# Fitting a two-helix minibinder to a winged helix-turn-helix protein

A proline near the start of a helix marks this binding site, with greasy side chains around it and arginines and glutamates toward the edges. It belongs to the target, a winged helix-turn-helix domain-containing protein from Microbacteriaceae. All structures and binding effects described here were computed, not measured in a laboratory.

Target sequence: MTSHAPGTATVPATSPDVNAPTPATHPRHRIDDLLTAPIRLSIVAALSRADEIEFRILRDSIEISDSALSKQLAALEQASYVTVRKGYLGKRPRTWLSVTAEGRGALRRHLAALTAIVEGEDARDGDLDAGAGAGATAHIHTAASTPSASR

Starting binder sequence: PSLSKEDKEIIKNYLQQLERLYERLKRAEASGEGSEESREVAEIILEVIEELYKKLKKKLKKKN

The 64-residue binder laid two helices across the site. Helix 1 ran from the target's R28 past that proline, P38, to I62 and E63. Helix 2 came back from the target's S61, over A45, to V118 and E119. A script chose the substitutions, and each mutant was compared with the baseline, the best design up to that point. Residues below belong to the binder unless marked as the target's.

1. With S38L, L52I, L56W and K59R, predicted affinity fell sharply. All lay on helix 2, where S38 had met the target's D60 and S61, L52 and L56 its L111 and L114, and K59 its V118 and E119. The mutant could not be placed reliably, so its new contacts were unknown. Crowding by the bulky tryptophan was one possibility.

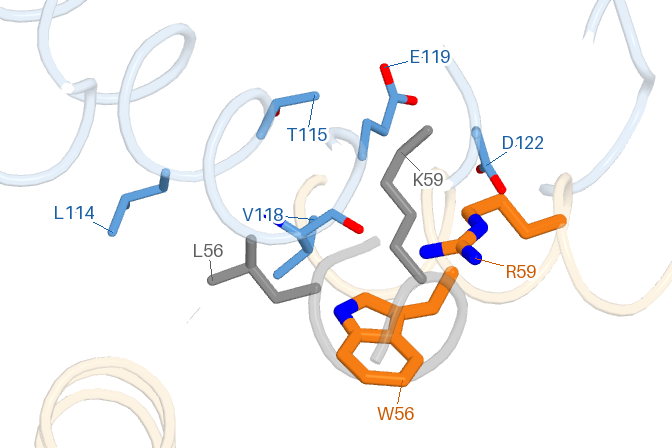
K59R and L56W overlaid on the earlier pose near target L114, V118 and E119, with old side chains gray, new ones orange and target residues blue. The close-ups each come from a single predicted structure, whose polar contacts are dashed; a bond that most other predictions lack is treated as absent in the text.

2. The V48I and K55F mutant was predicted to bind far more weakly. On helix 2, V48 had rested against the target's A45, while K55 had only grazed its T115. Again the modelled pose was too uncertain to read. A valine facing an alanine may have had little room to grow, but the substitutions were not separated.

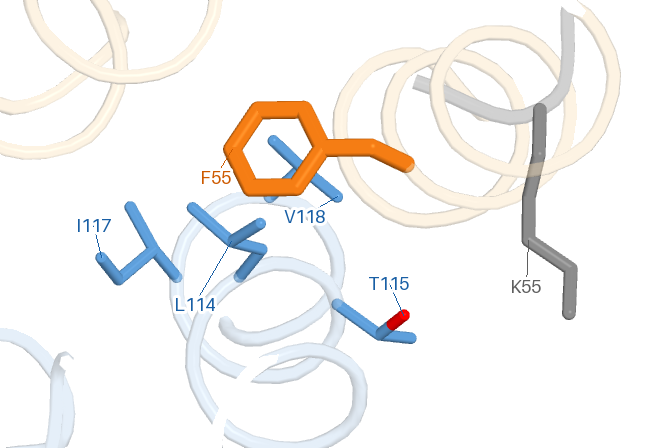
K55F overlaid on the earlier pose, near target T115 and V118.

3. A28R and K59Y gave weaker predicted binding. Alanine 28, late in helix 1, had simply touched the target's E63. Arginine added a salt bridge to it and a hydrogen bond to the target's D60 backbone. Y59 lay against the target's V118 and E119, as lysine had. These contacts did not explain the decline, though losing a positive charge beside a glutamate may have contributed.

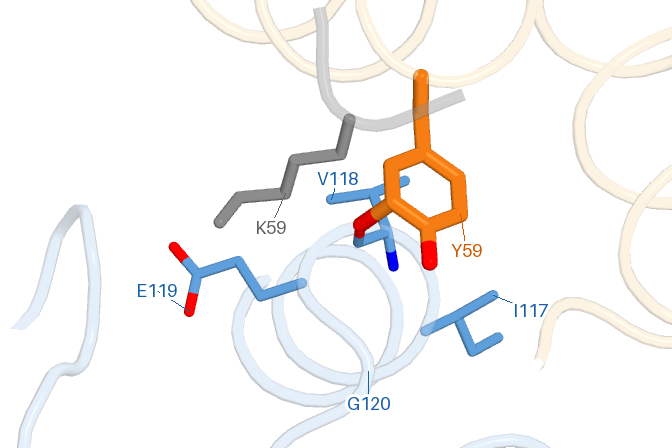
K59Y near target V118 and E119, with the old binder overlaid on the new pose.

4. Predicted affinity rose with P1S and L21F. Position 1 made no lasting contact as either residue. In the middle of helix 1, L21 had covered the target's P38 and I39, and phenylalanine kept both while reaching its S42 and I62. The larger ring probably filled this mostly nonpolar patch better, making it the likelier contributor. This mutant became the baseline.

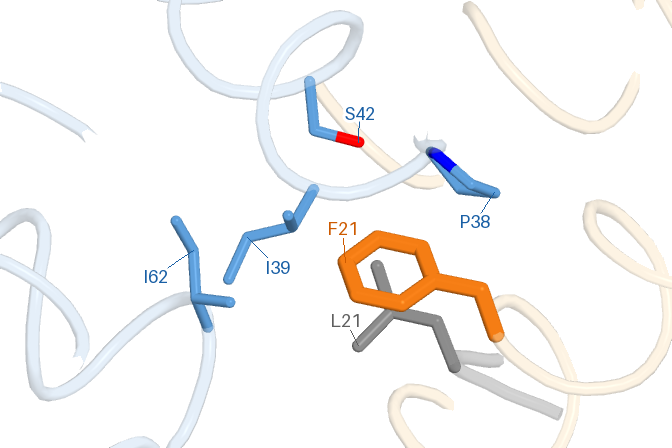
L21F among target P38, I39, S42 and I62.

5. Y14K, Q17E, A42L and N64Q made an expected weaker binder. Y14 on helix 1 had hydrogen-bonded to the target's H110 and L35 backbone and leaned on its T36 and L114. Lysine retained only the T36 contact. E17 and L42 kept their respective target partners, P38 and S61, and position 64 stayed free. E6 and I10 also let go of the target's R28, so the cost could have arisen in several places.

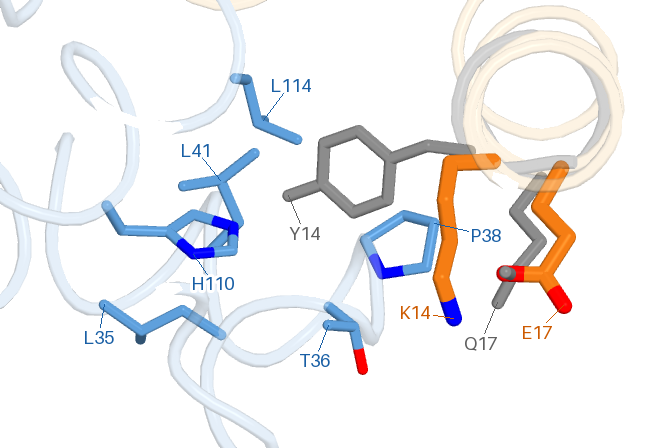
Y14K and Q17E near target L35, T36, P38 and H110.

6. Predicted binding weakened with D7Y and E51L. D7, early in helix 1, had formed a salt bridge with the target's R28. The uncharged tyrosine still touched the target's I117 and reached its H29, but the bridge was gone, as were the contacts of E6 and I10 with that arginine. L51 merely brushed the target's R49. Small packing gains at I11 and V41 apparently could not replace the charge pairing.

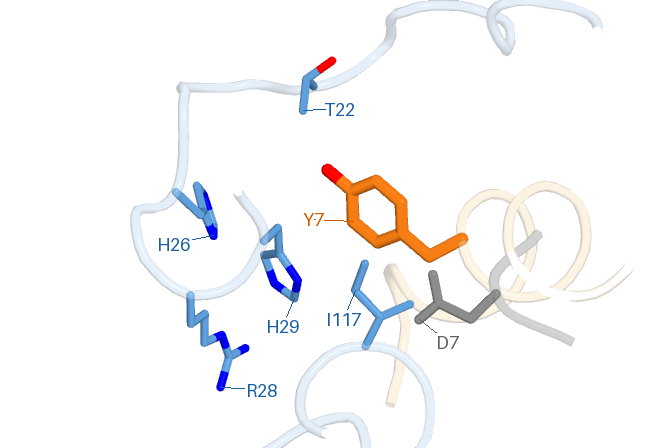
D7Y near target R28, H29 and I117.

7. For A28I, G32P, S38P and K61D, predicted affinity fell. I28 added contact with the target's I62. Early in helix 2, P38 gained the target's I57 but lost the serine's backbone hydrogen bond to its S61, plausibly because proline has no amide hydrogen to donate. Positions 32 and 61 stayed clear of the interface. Even a new salt bridge from E51 to the target's R49 did not rescue the combination.

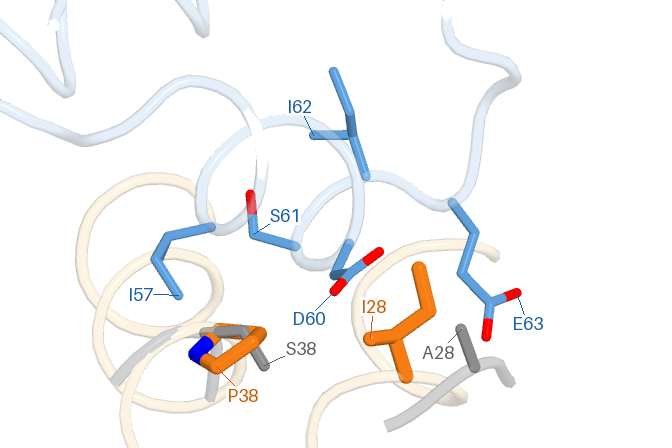
S38P and A28I beside target I57, S61, I62 and E63.

8. The I45Y and K63H mutant was predicted to bind more weakly. I45 on helix 2 had nestled among the target's S42, A46 and I62. Tyrosine kept these and hydrogen-bonded to its S61, but the binder moved, perhaps to accommodate the ring. Near the C-terminus, H63 gave up the lysine's contacts with the target's V118 and E119, and K59 lost its salt bridge to that glutamate.

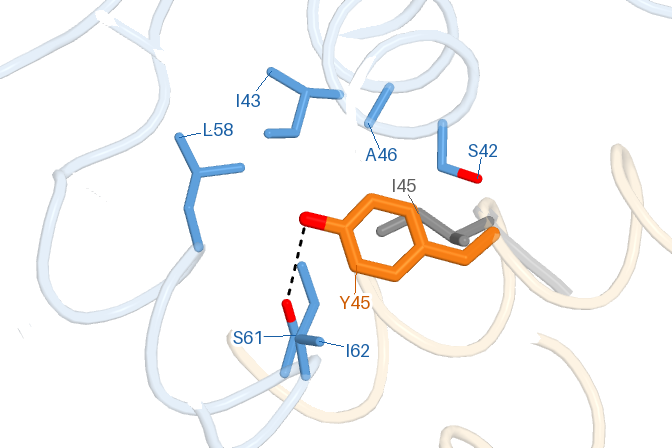
I45Y among target S42, A46, S61 and I62.

9. E37G, A42N, K55F and K63Q produced stronger predicted binding. On helix 2, N42 added a hydrogen bond to the target's S61 backbone, which alanine's side chain could not make. F55 settled against the target's T115 and V118, a largely nonpolar surface that lysine had hardly used. S31 also gained a hydrogen bond to the target's E63. Meanwhile G37 and Q63 loosened their contacts, R24 lost its bond to the target's I62 backbone, and L56 left its L114. No single substitution could take the credit, but K55F's presence here made V48I the likelier trouble in mutant 2. This became the new baseline.

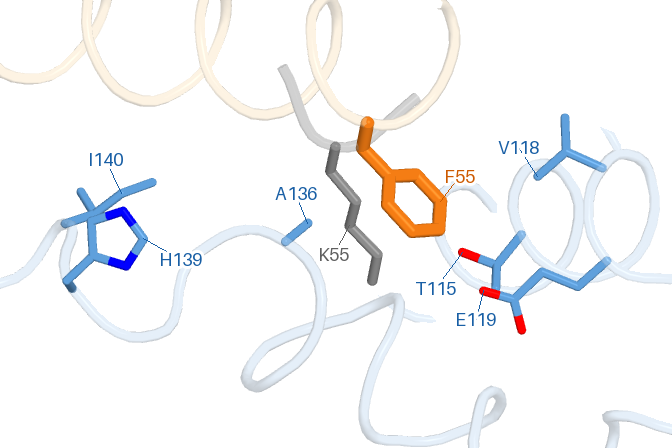
K55F beside target T115 and V118.

10. With L3F, E6A, I10P and I11R, the binder was expected to be weaker. F3, in the N-terminal loop, traded the target's I117 for its I31 and L114. A6 and P10 no longer held the target's R28, and R11 kept only a trace of isoleucine's packing against its I117 and V118. The binder repositioned, and S4 and D7 lost the arginine too. Proline may also have distorted the start of helix 1.

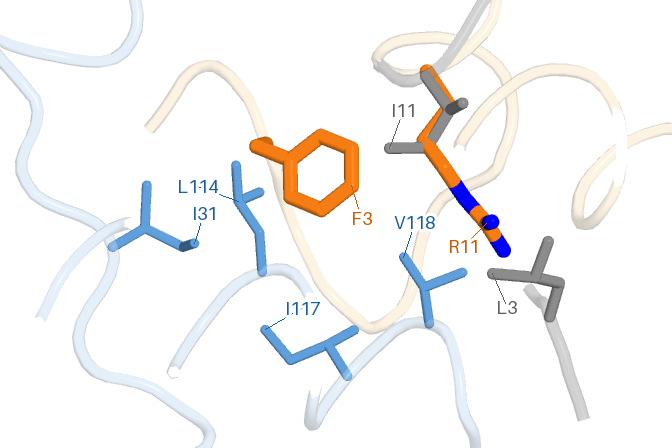
L3F and I11R near target I31, L114, I117 and V118, with the old binder overlaid on the new pose.

11. Predicted affinity dropped with L25K and E43D. L25 on helix 1 had lain against the target's I62, and lysine exchanged that hydrophobic contact for a hydrogen bond to its S61 backbone. S31 and N42 lost their own hydrogen bonds to the target nearby. Position 43 touched nothing either way, so the leucine was the likelier loss, although aspartate also suits a helix less well than glutamate.

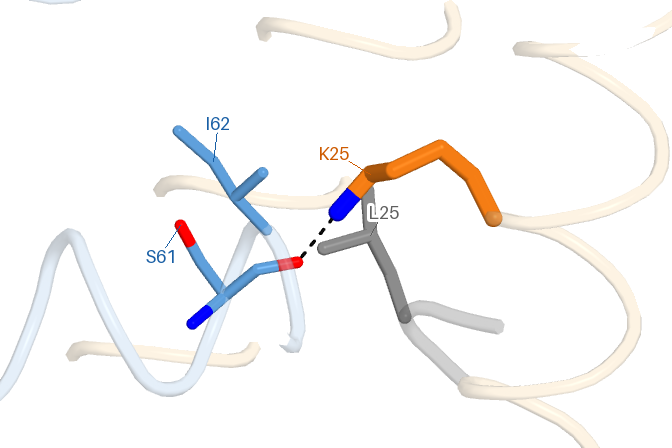
L25K beside target S61 and I62.

12. G32P and S38A left predicted binding essentially unchanged. P32, in the loop between the helices, stayed off the target like the glycine before it. A38 lost the target's I57 but kept its D60 and S61, suggesting that the serine hydroxyl was dispensable. The baseline stayed as it was.

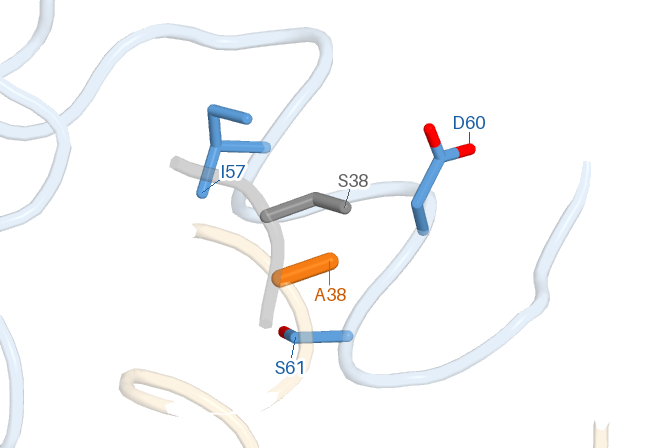
S38A beside target I57, D60 and S61.

13. Pairing S38A with I44L also held predicted affinity about level. A38 behaved as before. On helix 2, I44 had touched the target's A46 and R49, while leucine touched only R49. Either hydrophobic shape seemed adequate against the arginine's long side chain, and neither substitution was carried forward.

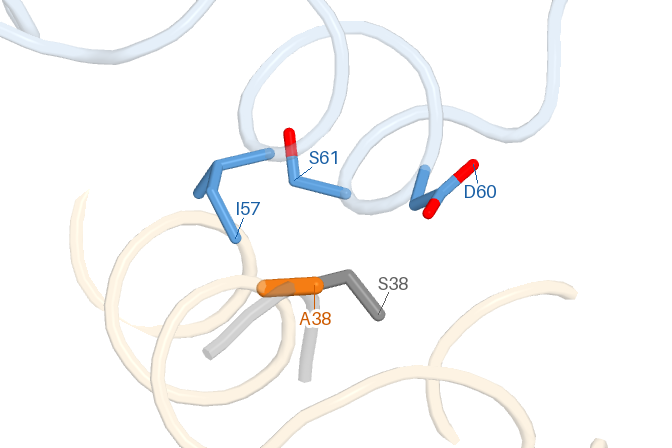
S38A near target I57, D60 and S61.

14. F21L, E33H, E47T and E51Y were together predicted to bind more weakly. Leucine at 21 touched only the target's P38, giving up its I39, S42 and I62. H33 removed a negative charge near the target's E63, T47 still skimmed its R49, and Y51 reached D127 and G131 in its tail. Those changes did not compensate, which fitted the idea from mutant 4 that the ring mattered.

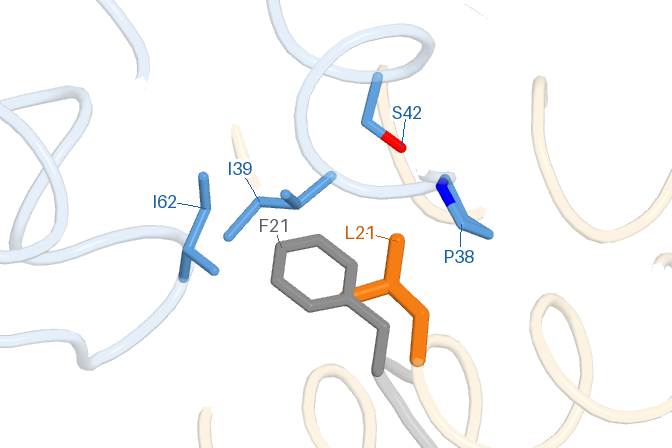
F21L among target P38, I39, S42 and I62.

15. S2Y, R24I, S38H and F55L lowered predicted affinity. Isoleucine at 24 on helix 1 could not reproduce arginine's hydrogen bond to the target's E63 backbone. H38 lost the target's I57, L55 traded its T115 for L128, and Y2 made no lasting contact. K59 also lost its salt bridge to the target's E119. Since S38A had shed the same I57 contact harmlessly, the other losses looked more important.

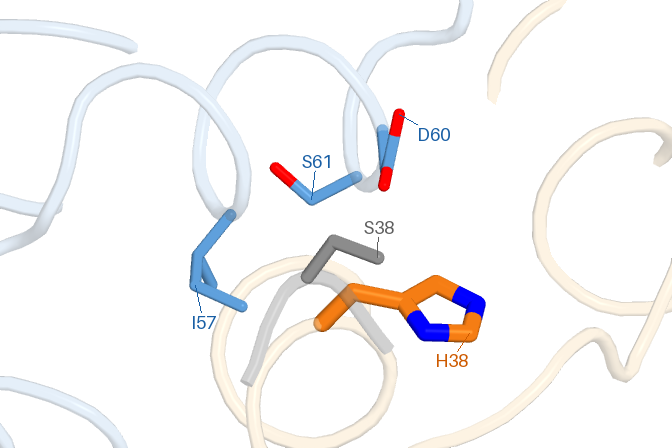
S38H beside target I57, D60 and S61.

16. Predicted binding hardly changed with Y14T, G37Q, E51D and K54D. Threonine lost the tyrosine's hydrogen bonds to the target's L35 and H110 and only grazed its L114. Q37 restored packing against the target's I57, D51 brushed its I140, and D54 stayed free. Either Y14 contributed less than its contacts suggested or Q37 made up the difference, so losing tyrosine need not have explained mutant 5. The baseline was kept.

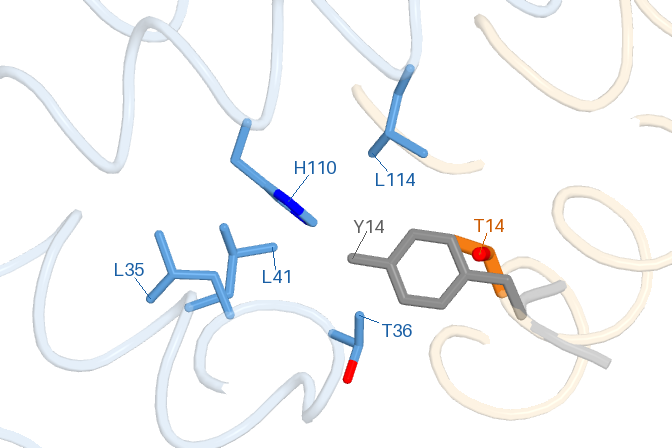
Y14T near target L35, T36, H110 and L114.

17. The I11R and E47D mutant was expected to be a much weaker binder. R11 kept the target's V118 and formed a salt bridge with its E121, but abandoned its I117. D47, like glutamate, only skimmed the target's R49, while L25 slipped off its I62. As in mutant 10, arginine seemed a poor replacement for isoleucine on this hydrophobic patch, though it was never tested alone.

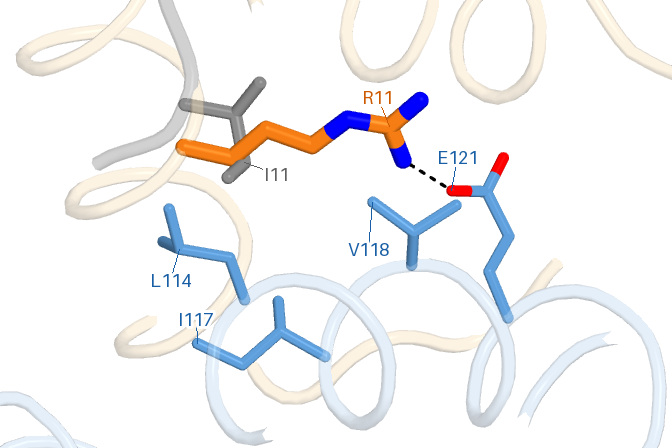
I11R near target I117, V118 and E121.

18. Predicted affinity fell steeply with I44D and L52I. D44 stayed against the target's R49 without forming a salt bridge and lost its A46. I52 touched the target's L111, as leucine had. Losing A46 had been harmless with I44L, so the contacts alone did not explain the drop. An unpaired charge at 44 might have been costly, as might the β-branched shape at 52, which also appeared in mutant 1.

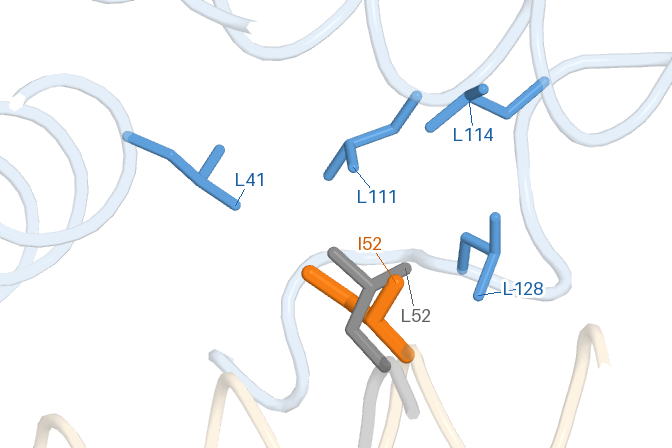
L52I near target L41, L111 and L114.

19. F21V, L25H, K54Q and Q63F gave weaker predicted binding. V21 reached only the target's P38, and H25 retained just a light touch on its I62 and nearby serines. Q54 stayed free, and F63 grazed the target's V118 as glutamine had. Elsewhere on helix 1, S4, L18 and R24 lost contacts. A smaller residue at 21 and a more polar one at 25 probably left the target's hydrophobic patch poorly covered.

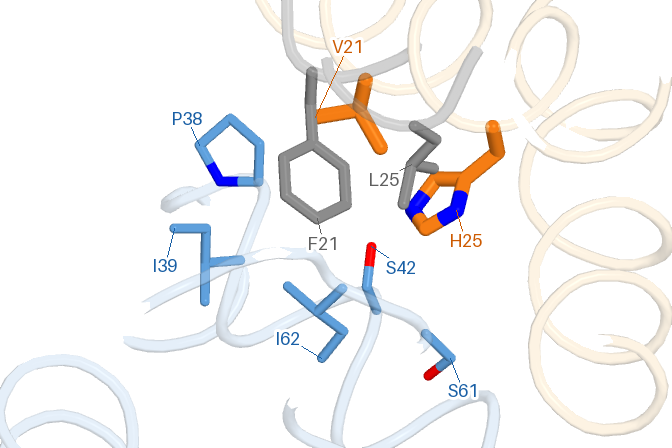
F21V and L25H near target P38, I39, S42 and I62.

The best design overall was mutant 9, which carried P1S, L21F, E37G, A42N, K55F and K63Q. It was predicted to bind more tightly than the starting binder, and its interface was modelled with confidence.

Final binder sequence: SSLSKEDKEIIKNYLQQLERFYERLKRAEASGEGSEGSREVNEIILEVIEELYKFLKKKLKKQN

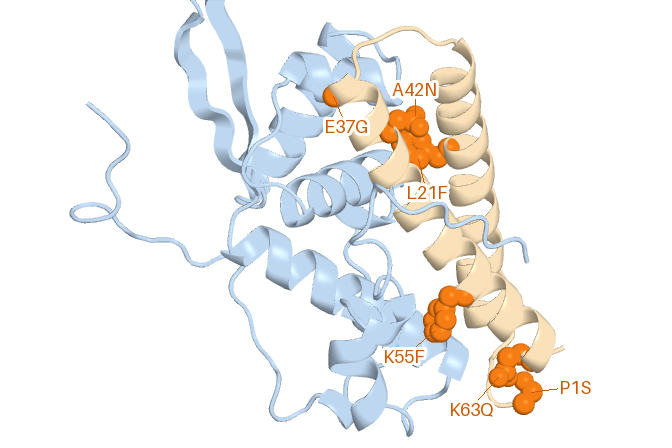
The final complex, with the target pale blue, the binder pale orange and the side chains that differ from the start as orange spheres.

Because substitutions always came in groups, the lessons for single positions were inferences. On helix 1, the predictions favored an aromatic ring at 21 across the target's P38, I39, S42 and I62, leucine at 25 against its I62, and isoleucine at 11 on its I117 and V118. At the edges they favored acidic residues at 6 and 7 for the target's R28, and arginine at 24 for its E63 backbone.

On helix 2, they favored aliphatic side chains at 44, 45, 48 and 52, along the target's R49, A46, A45 and L111. The best design added asparagine at 42 for the target's S61 backbone and phenylalanine at 55 on its T115 and V118, and kept lysine at 59 beside its E119. Alanine at 38, leucine at 44, proline at 32 and, in one combination, threonine at 14 were tolerated.

The predictions argued against charges at the hydrophobic positions 11, 25 and 44, smaller residues at 21, larger ones at 45 and 48, isoleucine at 52 and proline within the helices. Above all, they favored keeping the target's greasy patches closely covered, since a new salt bridge or hydrogen bond often failed to make up for disturbing them.